The binder covered a patch of glutaredoxin where a beta strand lies beside a helix near the C-terminus, a surface of aliphatic side chains mixed with charged ones. All structures and binding effects described here were predicted by computation, and none was measured experimentally.

Target sequence: MPPESILPELTFYSRPGCHLCEQAQAHLLALDYRFTEVDITGDAELERLYGHDIPVLAAGNRVLIKGVFGKGRLSTLKLLLVREARERQSG

Starting nanobody (VHH): QVQLQESGGGLVQPGGSLRLSCAASGTSFFIYRMGWYRQAPGKERELVASIDFDGSPSYAESVEGRFTISRDNVKNTLYLQMNSLKPEDTAMYYCRDISTDSWGQGTQVTVSS

Computed backbone of the complex, before any changes:
Amino acid sequence: MPPESILPELTFYSRPGCHLCEQAQAHLLALDYRFTEVDITGDAELERLYGHDIPVLAAGNRVLIKGVFGKGRLSTLKLLLVREARERQSG
Amino acid sequence: QVQLQESGGGLVQPGGSLRLSCAASGTSFFIYRMGWYRQAPGKERELVASIDFDGSPSYAESVEGRFTISRDNVKNTLYLQMNSLKPEDTAMYYCRDISTDSWGQGTQVTVSS
Repeated sequence: MPPESILPELTFYSRPGCHLCEQAQAHLLALDYRFTEVDITGDAELERLYGHDIPVLAAGNRVLIKGVFGKGRLSTLKLLLVREARERQSG
Repeated sequence: QVQLQESGGGLVQPGGSLRLSCAASGTSFFIYRMGWYRQAPGKERELVASIDFDGSPSYAESVEGRFTISRDNVKNTLYLQMNSLKPEDTAMYYCRDISTDSWGQGTQVTVSS
């Protein structure tokens, strides 16, 4: 498994009081995802982009997963991110 | 940057079937949510079906039970199997990488008696 430093920077968009967001965060942590959490509340651009989709995990402007962050889905996603990162390193 | 190319459209009689394909190139197909959209003359483009990286599909009510979306992550190809076609399914059909908002050029589906 490559070091976490080759994976893209991930942003977790959330809102306080969101039960799906709490579950998503717990699952991200359990699977050793590294991410920056951003509260979208009161930010007009973030509300426009993600307000109907929360929670959202993104790499830059690429939405990777939204809504229900099941552990199986997150495990699959991490493997795909590692594969993408390895392919990027190989050129 | 992902590049998308649709194929498989054509003229078919009501009740017939078509299978659309979308070949994707680039790295984003491995991870991303993909979809089929359609646009009939004089109408707005609408989502027909979408599919997540793990194969989980979603369908518009108007096509549920008749259309099946699928993907092959090895071939980087998205499919739409369209059965029991109706004249109201006539439209230009577009493949989209929803994650990057990238679109194909479209393939015409015409359902006419």

Residues are numbered sequentially along each chain, without an antibody numbering scheme. Each candidate was made from, and compared with, the best design so far.

## Candidate 1

F29Y and R33I in CDR1, with D101N in CDR3, gave a large predicted gain and were carried forward. The starting nanobody had no reliable placement on the target. Now its Tyr29 lay against target Arg62, Glu84 and Arg88, and its Ile33 against Leu64 and Lys66, while its Asn101 made no lasting contact. Removing a positive charge beside target Lys66 may have helped, but no mutation was tested alone.

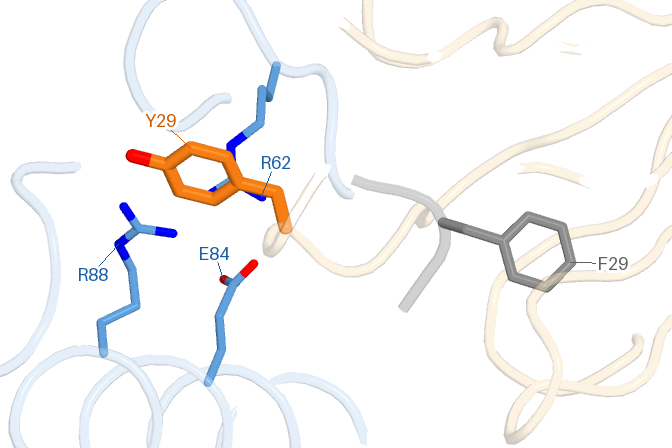
F29Y near target Arg62, Glu84 and Arg88, with the old binder overlaid on the new pose, the old side chain gray, the new one orange and target residues blue. Throughout, dashed lines are the polar contacts of just the one model drawn; only those that persist from model to model count as bonds in the text.

## Candidate 2

With Y29R in CDR1 and F53W and D54N in CDR2, the modelled interaction became much weaker. Binder Phe53 had nestled among target Ile65, Arg73, Thr76, Leu77 and Leu80, and binder Asp54 had formed a salt bridge with Arg73. The variant could not be placed reliably. Lost charge pairing, a bulkier ring or an arginine facing target Arg62 and Arg88 could each have contributed.

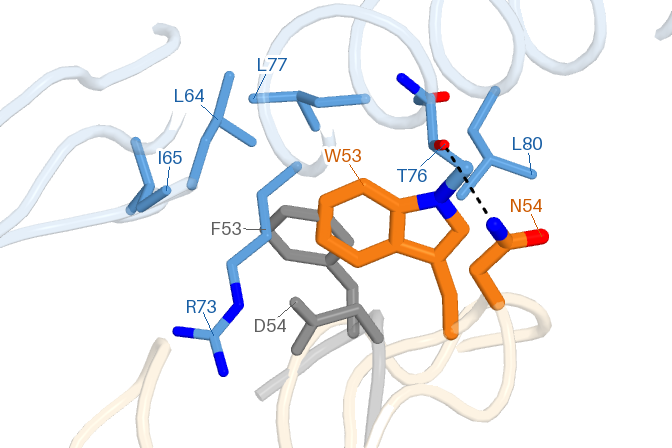
F53W and D54N beside target Ile65, Arg73, Thr76, Leu77 and Leu80.

## Candidate 3

S58N in CDR2 produced a predicted gain, making this the best design so far. Neither serine nor asparagine kept in touch with the target, so the contacts did not explain the improvement.

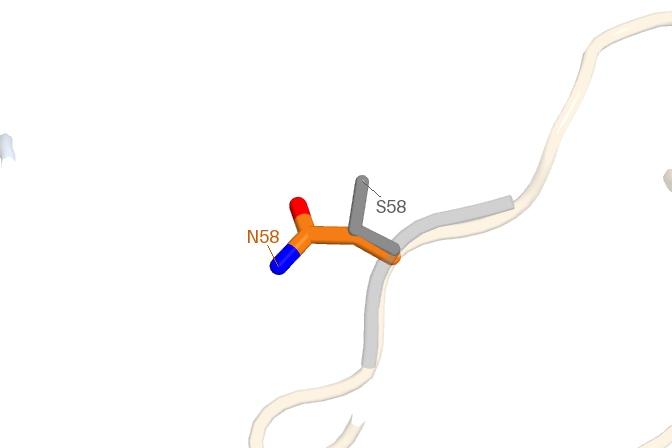
S58N, with no target residue near enough to draw.

## Candidate 4

The CDR1 mutations S28F, Y32F and I33V brought a large predicted loss. Binder Tyr32 had rested against target Leu64, Leu77, Leu80 and Leu81 while hydrogen bonding to Glu84; phenylalanine only grazed target Val63. Binder Val33 merely brushed the strand where isoleucine had packed, and Phe28 lost serine's faint contact with target Arg88. The tyrosine hydroxyl may have positioned its ring, although this combination could not establish that.

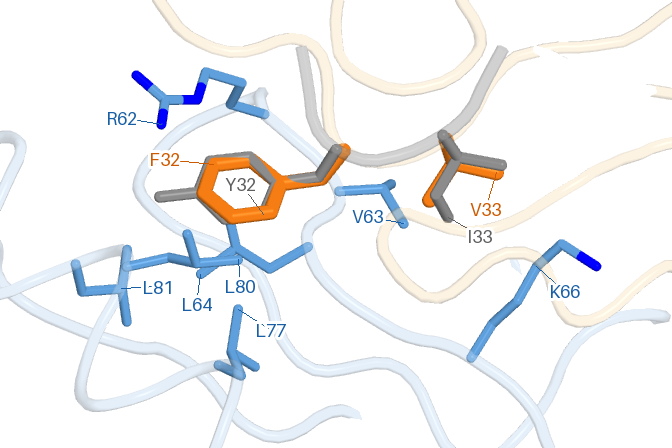
Y32F and I33V with target Val63, Leu64, Lys66, Leu77, Leu80 and Leu81.

## Candidate 5

Combining Y32V and I33V in CDR1 with S99F in CDR3 weakened the modelled interaction sharply. Binder Ser99 had hydrogen bonded to the backbone of target Val63 through both its main chain and its side chain. Phenylalanine lacks that hydroxyl, and valine probably could not reach as far into the target's leucines as tyrosine. No dependable binding arrangement remained.

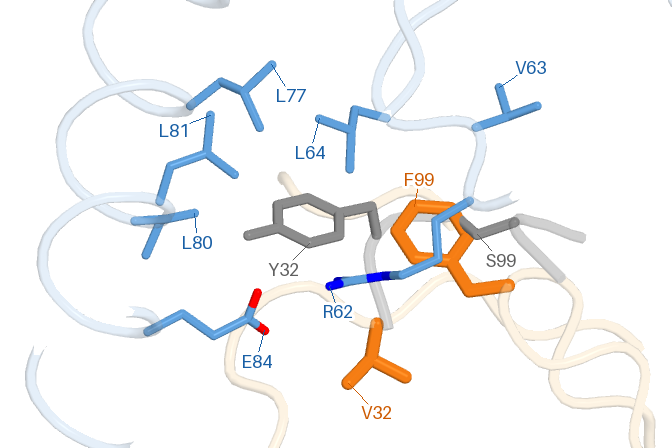
Y32V and S99F near target Val63, Leu64, Leu77, Leu80 and Glu84.

## Candidate 6

S28A, F53H and S99D, one in each CDR, caused a large predicted loss and left the binder's position uncertain. Its Ser28 had only skimmed target Arg88, so the likelier causes were a more polar ring replacing binder Phe53 near target Leu77 and Leu80, and a carboxylate replacing the hydroxyl bonded to target Val63.

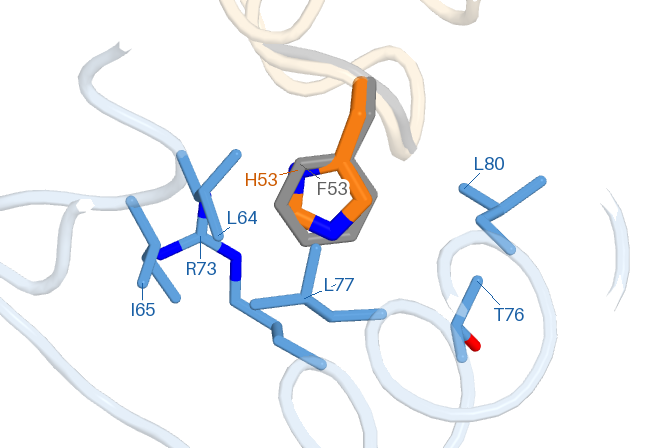
F53H overlaid on the earlier pose, among target Ile65, Arg73, Leu77 and Leu80.

## Candidate 7

After I33D in CDR1, S56Y in CDR2 and S99Y in CDR3, the modelled interaction was far weaker, with no convincing complex. Binder Ile33 had covered target Leu64, Ile65 and Lys66, where aspartate might be costly to bury despite the lysine. The tyrosines may also have crowded sites where small serines had brushed target Arg73 and bonded to Val63.

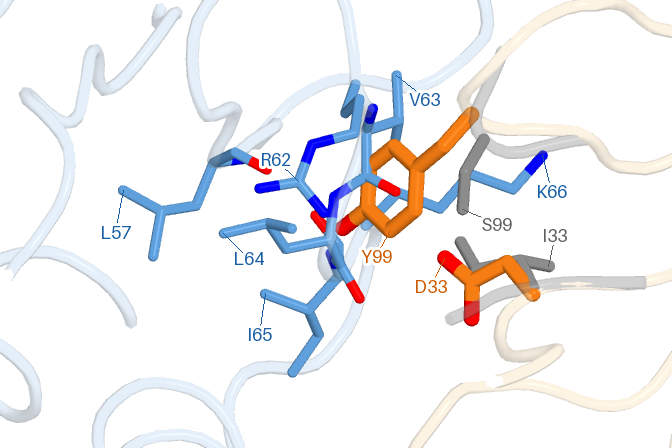
S99Y and I33D superimposed on the earlier pose, beside target Leu57 and Arg62 through Lys66.

## Candidate 8

F30D and Y32E in CDR1, together with D52N in CDR2, led to a steep predicted loss. Binder Phe30 had leaned on target Leu80, its backbone hydrogen bonding to Glu84, and binder Asp52 had formed a salt bridge with target Arg73. The variant found no settled position, plausibly because it added acids near the target's leucines and Glu84 while removing one beside Arg73.

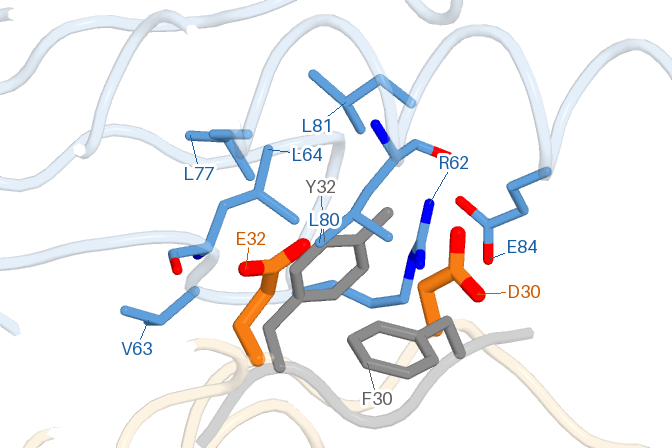
Y32E and F30D laid over the earlier pose, near target Leu64, Leu77, Leu80, Leu81 and Glu84.

## Candidate 9

F30P in CDR1 with S99W and T100I in CDR3 made the modelled interaction much weaker and its geometry unreliable. Proline has no amide hydrogen and restricts the backbone, which could have disrupted the bond from binder Phe30 to target Glu84. The CDR3 mutations may have disturbed the fit along the strand, where binder Ser99 had met target Val63 and binder Thr100 had rested on Arg62.

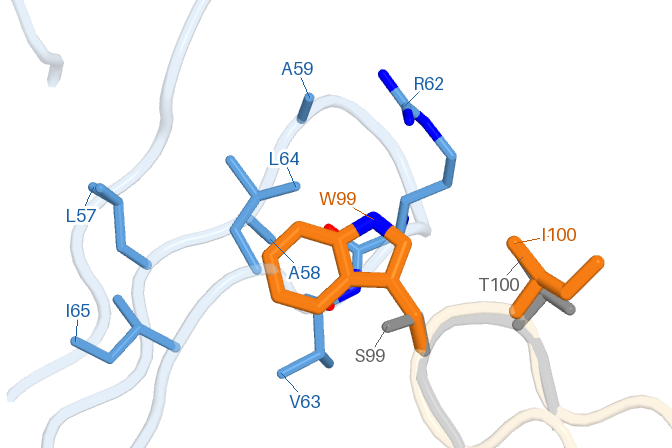
S99W and T100I overlaid on the earlier pose, with target Leu57, Arg62, Val63 and Leu64.

## Candidate 10

D54W alone, in CDR2, gave a large predicted loss. Binder Asp54 had paired with target Arg73, and with tryptophan the nanobody could no longer be placed with confidence. This suggested that the salt bridge mattered, though the added bulk may also have hurt.

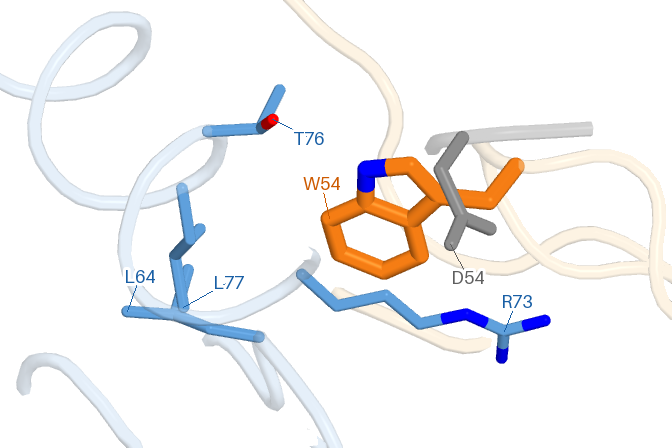
D54W near target Leu64, Arg73, Thr76 and Leu77.

## Candidate 11

F30N, D54K and I98R, spanning the three CDRs, greatly weakened the modelled interaction, and no clear pose emerged. Charge repulsion was a reasonable suspect: lysine replaced an acidic partner of target Arg73, and arginine replaced binder Ile98, which had grazed target Lys66. The binder also lost the Phe30 ring that had met target Leu80.

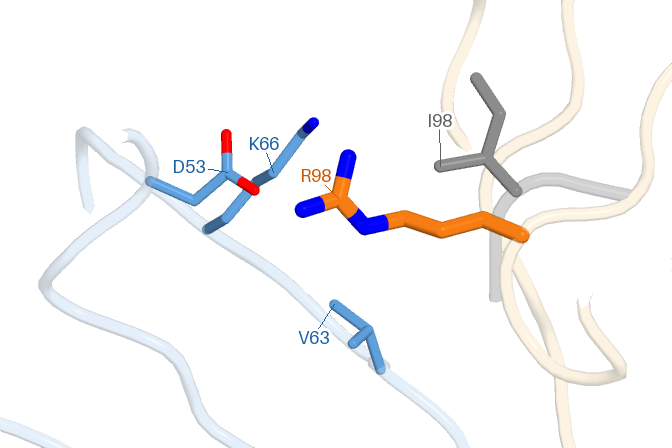
I98R superimposed on the earlier pose, near target Asp53, Val63 and Lys66.

## Candidate 12

Pairing S28T in CDR1 with F53D in CDR2 resulted in a large predicted loss and an uncertain placement. The first was a conservative change at a marginal contact with target Arg88. The second removed a ring from a largely hydrophobic site and seemed the likelier cause, even with target Arg73 nearby to complement an acid.

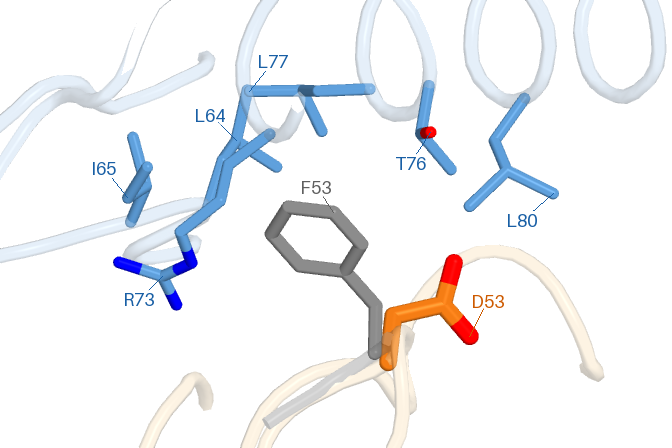
F53D laid over the earlier pose, among target Ile65, Arg73, Thr76, Leu77 and Leu80.

## Candidate 13

With only Y32H in CDR1, the modelled interaction became far weaker and had no trustworthy geometry. Histidine is aromatic and can hydrogen bond, but it is shorter and more polar than tyrosine. It probably could not both cover the target's leucines and reach Glu84 as binder Tyr32 had.

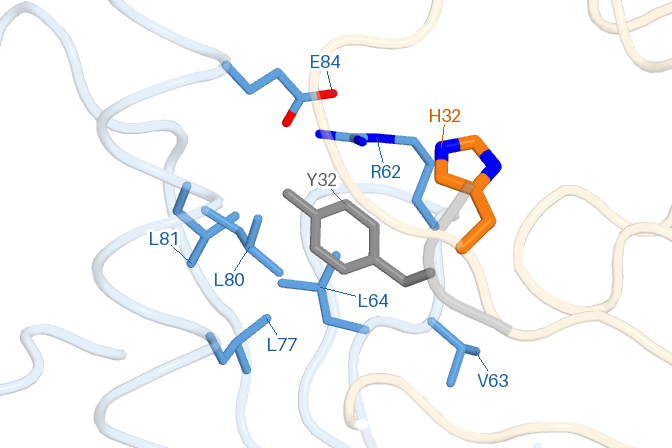
Y32H overlaid on the earlier pose, with target Leu64, Leu77, Leu80, Leu81 and Glu84.

## Candidate 14

Y32E and I33Y in CDR1, plus S56L in CDR2, produced a large predicted loss, leaving no credible complex. Glutamate would again have brought charge to the target's leucines, and tyrosine may have been too large where binder Ile33 had fitted against the strand. Any effect of replacing binder Ser56, in glancing contact with target Arg73, could not be separated out.

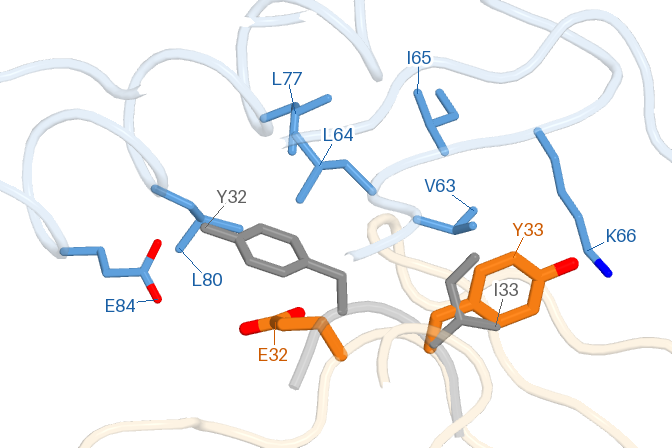
Y32E and I33Y superimposed on the earlier pose, near target Leu64, Lys66, Leu77 and Glu84.

## Candidate 15

G55D and P57T in CDR2 strengthened the modelled interaction, and both joined the best design so far. Neither position held a persistent target contact before or after. Replacing glycine and proline may have altered the loop's preferred shape, but the contacts themselves offered no explanation.

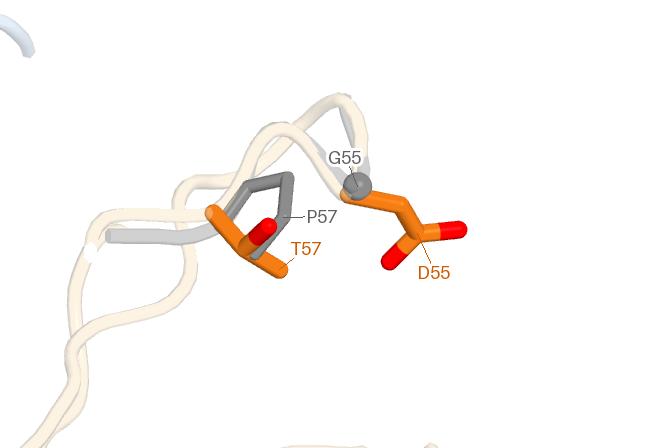
G55D and P57T, with no target residue close enough to show.

## Candidate 16

F30S and I33Y in CDR1 with F53I in CDR2 gave a heavy predicted loss and no well-defined pose. In the best design so far, binder Phe30 engaged target Glu84 only through its backbone, a bond serine could in principle keep. Crowding where binder Ile33 had met target Leu64, or loss of the binder's Phe53 ring against the helix, seemed more likely explanations.

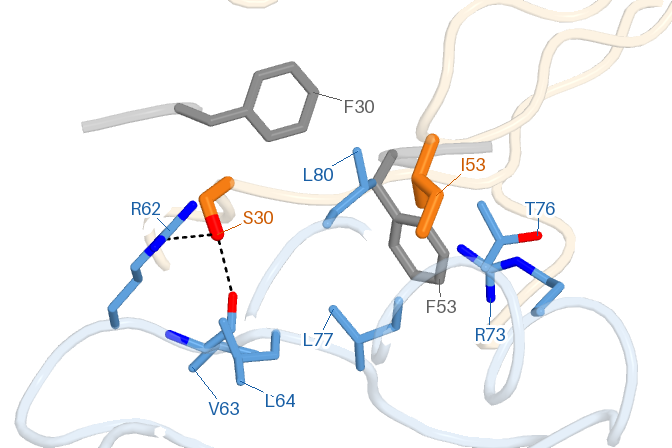
F53I and F30S with target Leu64, Arg73, Thr76, Leu77 and Leu80.

## Candidate 17

D52E in CDR2 left the modelled interaction essentially unchanged and was not carried forward. Glutamate preserved the salt bridge that binder Asp52 had made with target Arg73, suggesting that the flexible arginine could accommodate an acid of either length.

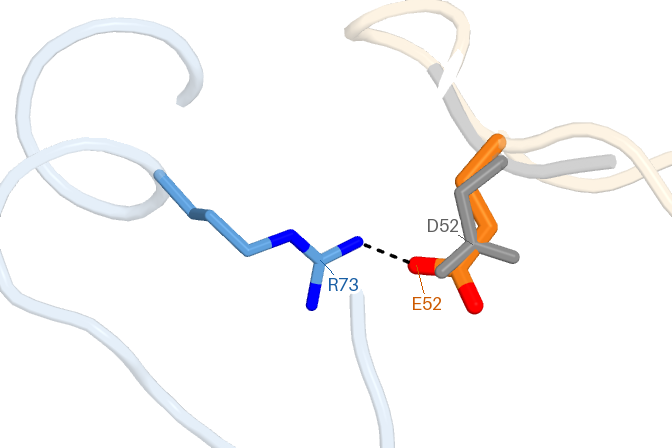
D52E beside target Arg73.

## Candidate 18

Y32M in CDR1 and F53M in CDR2 made the modelled interaction much weaker. Both methionines still reached target Leu77 and Leu80, but binder Met32 lost target Leu81 and the hydrogen bond to Glu84, while binder Met53 lost target Ile65 and Thr76. Elsewhere, binder Phe30 settled against target Leu80 and Glu84, but binder Tyr29 parted from Glu84 and Arg88, and binder Ile33 from Leu64. Flexible hydrophobic chains apparently could not stand in for the pair of rings.

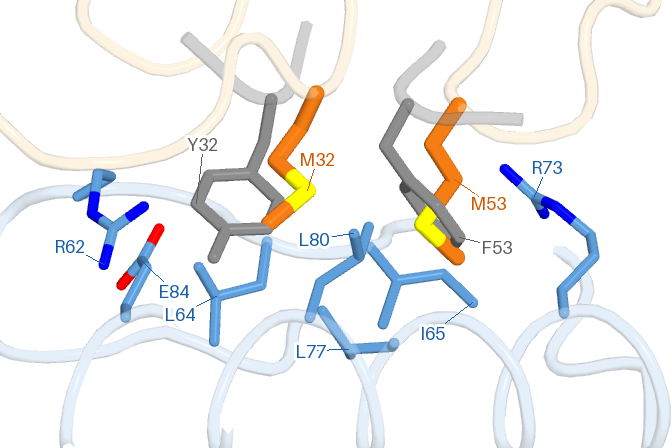
Y32M and F53M among target Leu64, Ile65, Arg73, Leu77, Leu80 and Glu84.

## The final design

Candidate 15 was the best overall, carrying F29Y, R33I, G55D, P57T, S58N and D101N. It represented a large predicted gain over the start, with moderate confidence in the modelled interface.

Final sequence: QVQLQESGGGLVQPGGSLRLSCAASGTSYFIYIMGWYRQAPGKERELVASIDFDDSTNYAESVEGRFTISRDNVKNTLYLQMNSLKPEDTAMYYCRDISTNSWGQGTQVTVSS

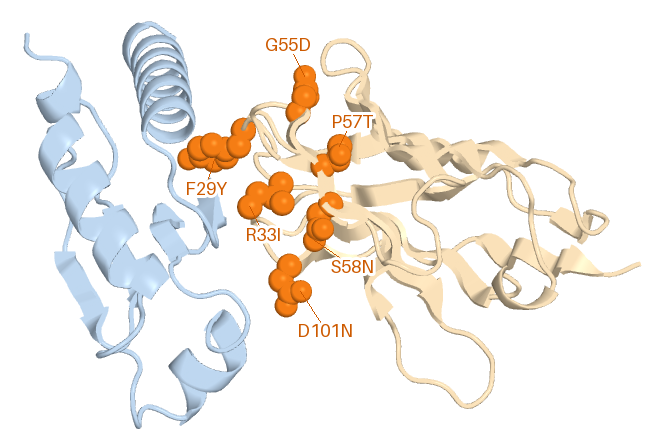
The final complex, with the target pale blue, the binder pale orange and side chains that differ from the start shown as orange spheres.

## What the predictions favored

The predictions favored aromatic side chains over the target's hydrophobic patch. Binder Tyr32 combined leucine packing with a hydrogen bond to target Glu84, and binder Phe53 spanned target Ile65 and the helix. Every candidate altering either suffered a large predicted loss, though only Tyr32 was tested alone. Beside them, the binder's aliphatic Ile33 covered target Leu64.

Around this core, the preferred design placed acids at binder positions 52 and 54 against target Arg73, with aspartate or glutamate serving at 52, and a small Ser99 against the backbone of target Val63. In CDR1, Tyr29 lay across target Arg62, Glu84 and Arg88, Ser28 hydrogen bonded to target Arg88, and the Phe30 backbone to target Glu84. Binder Asp55, Thr57 and Asn58 accompanied predicted gains without steady contacts.

Largely on the evidence of combined mutations, the predictions argued against charging or shrinking binder positions 32 and 53, removing the acid at 54, and putting bulk or charge at 33 or 99.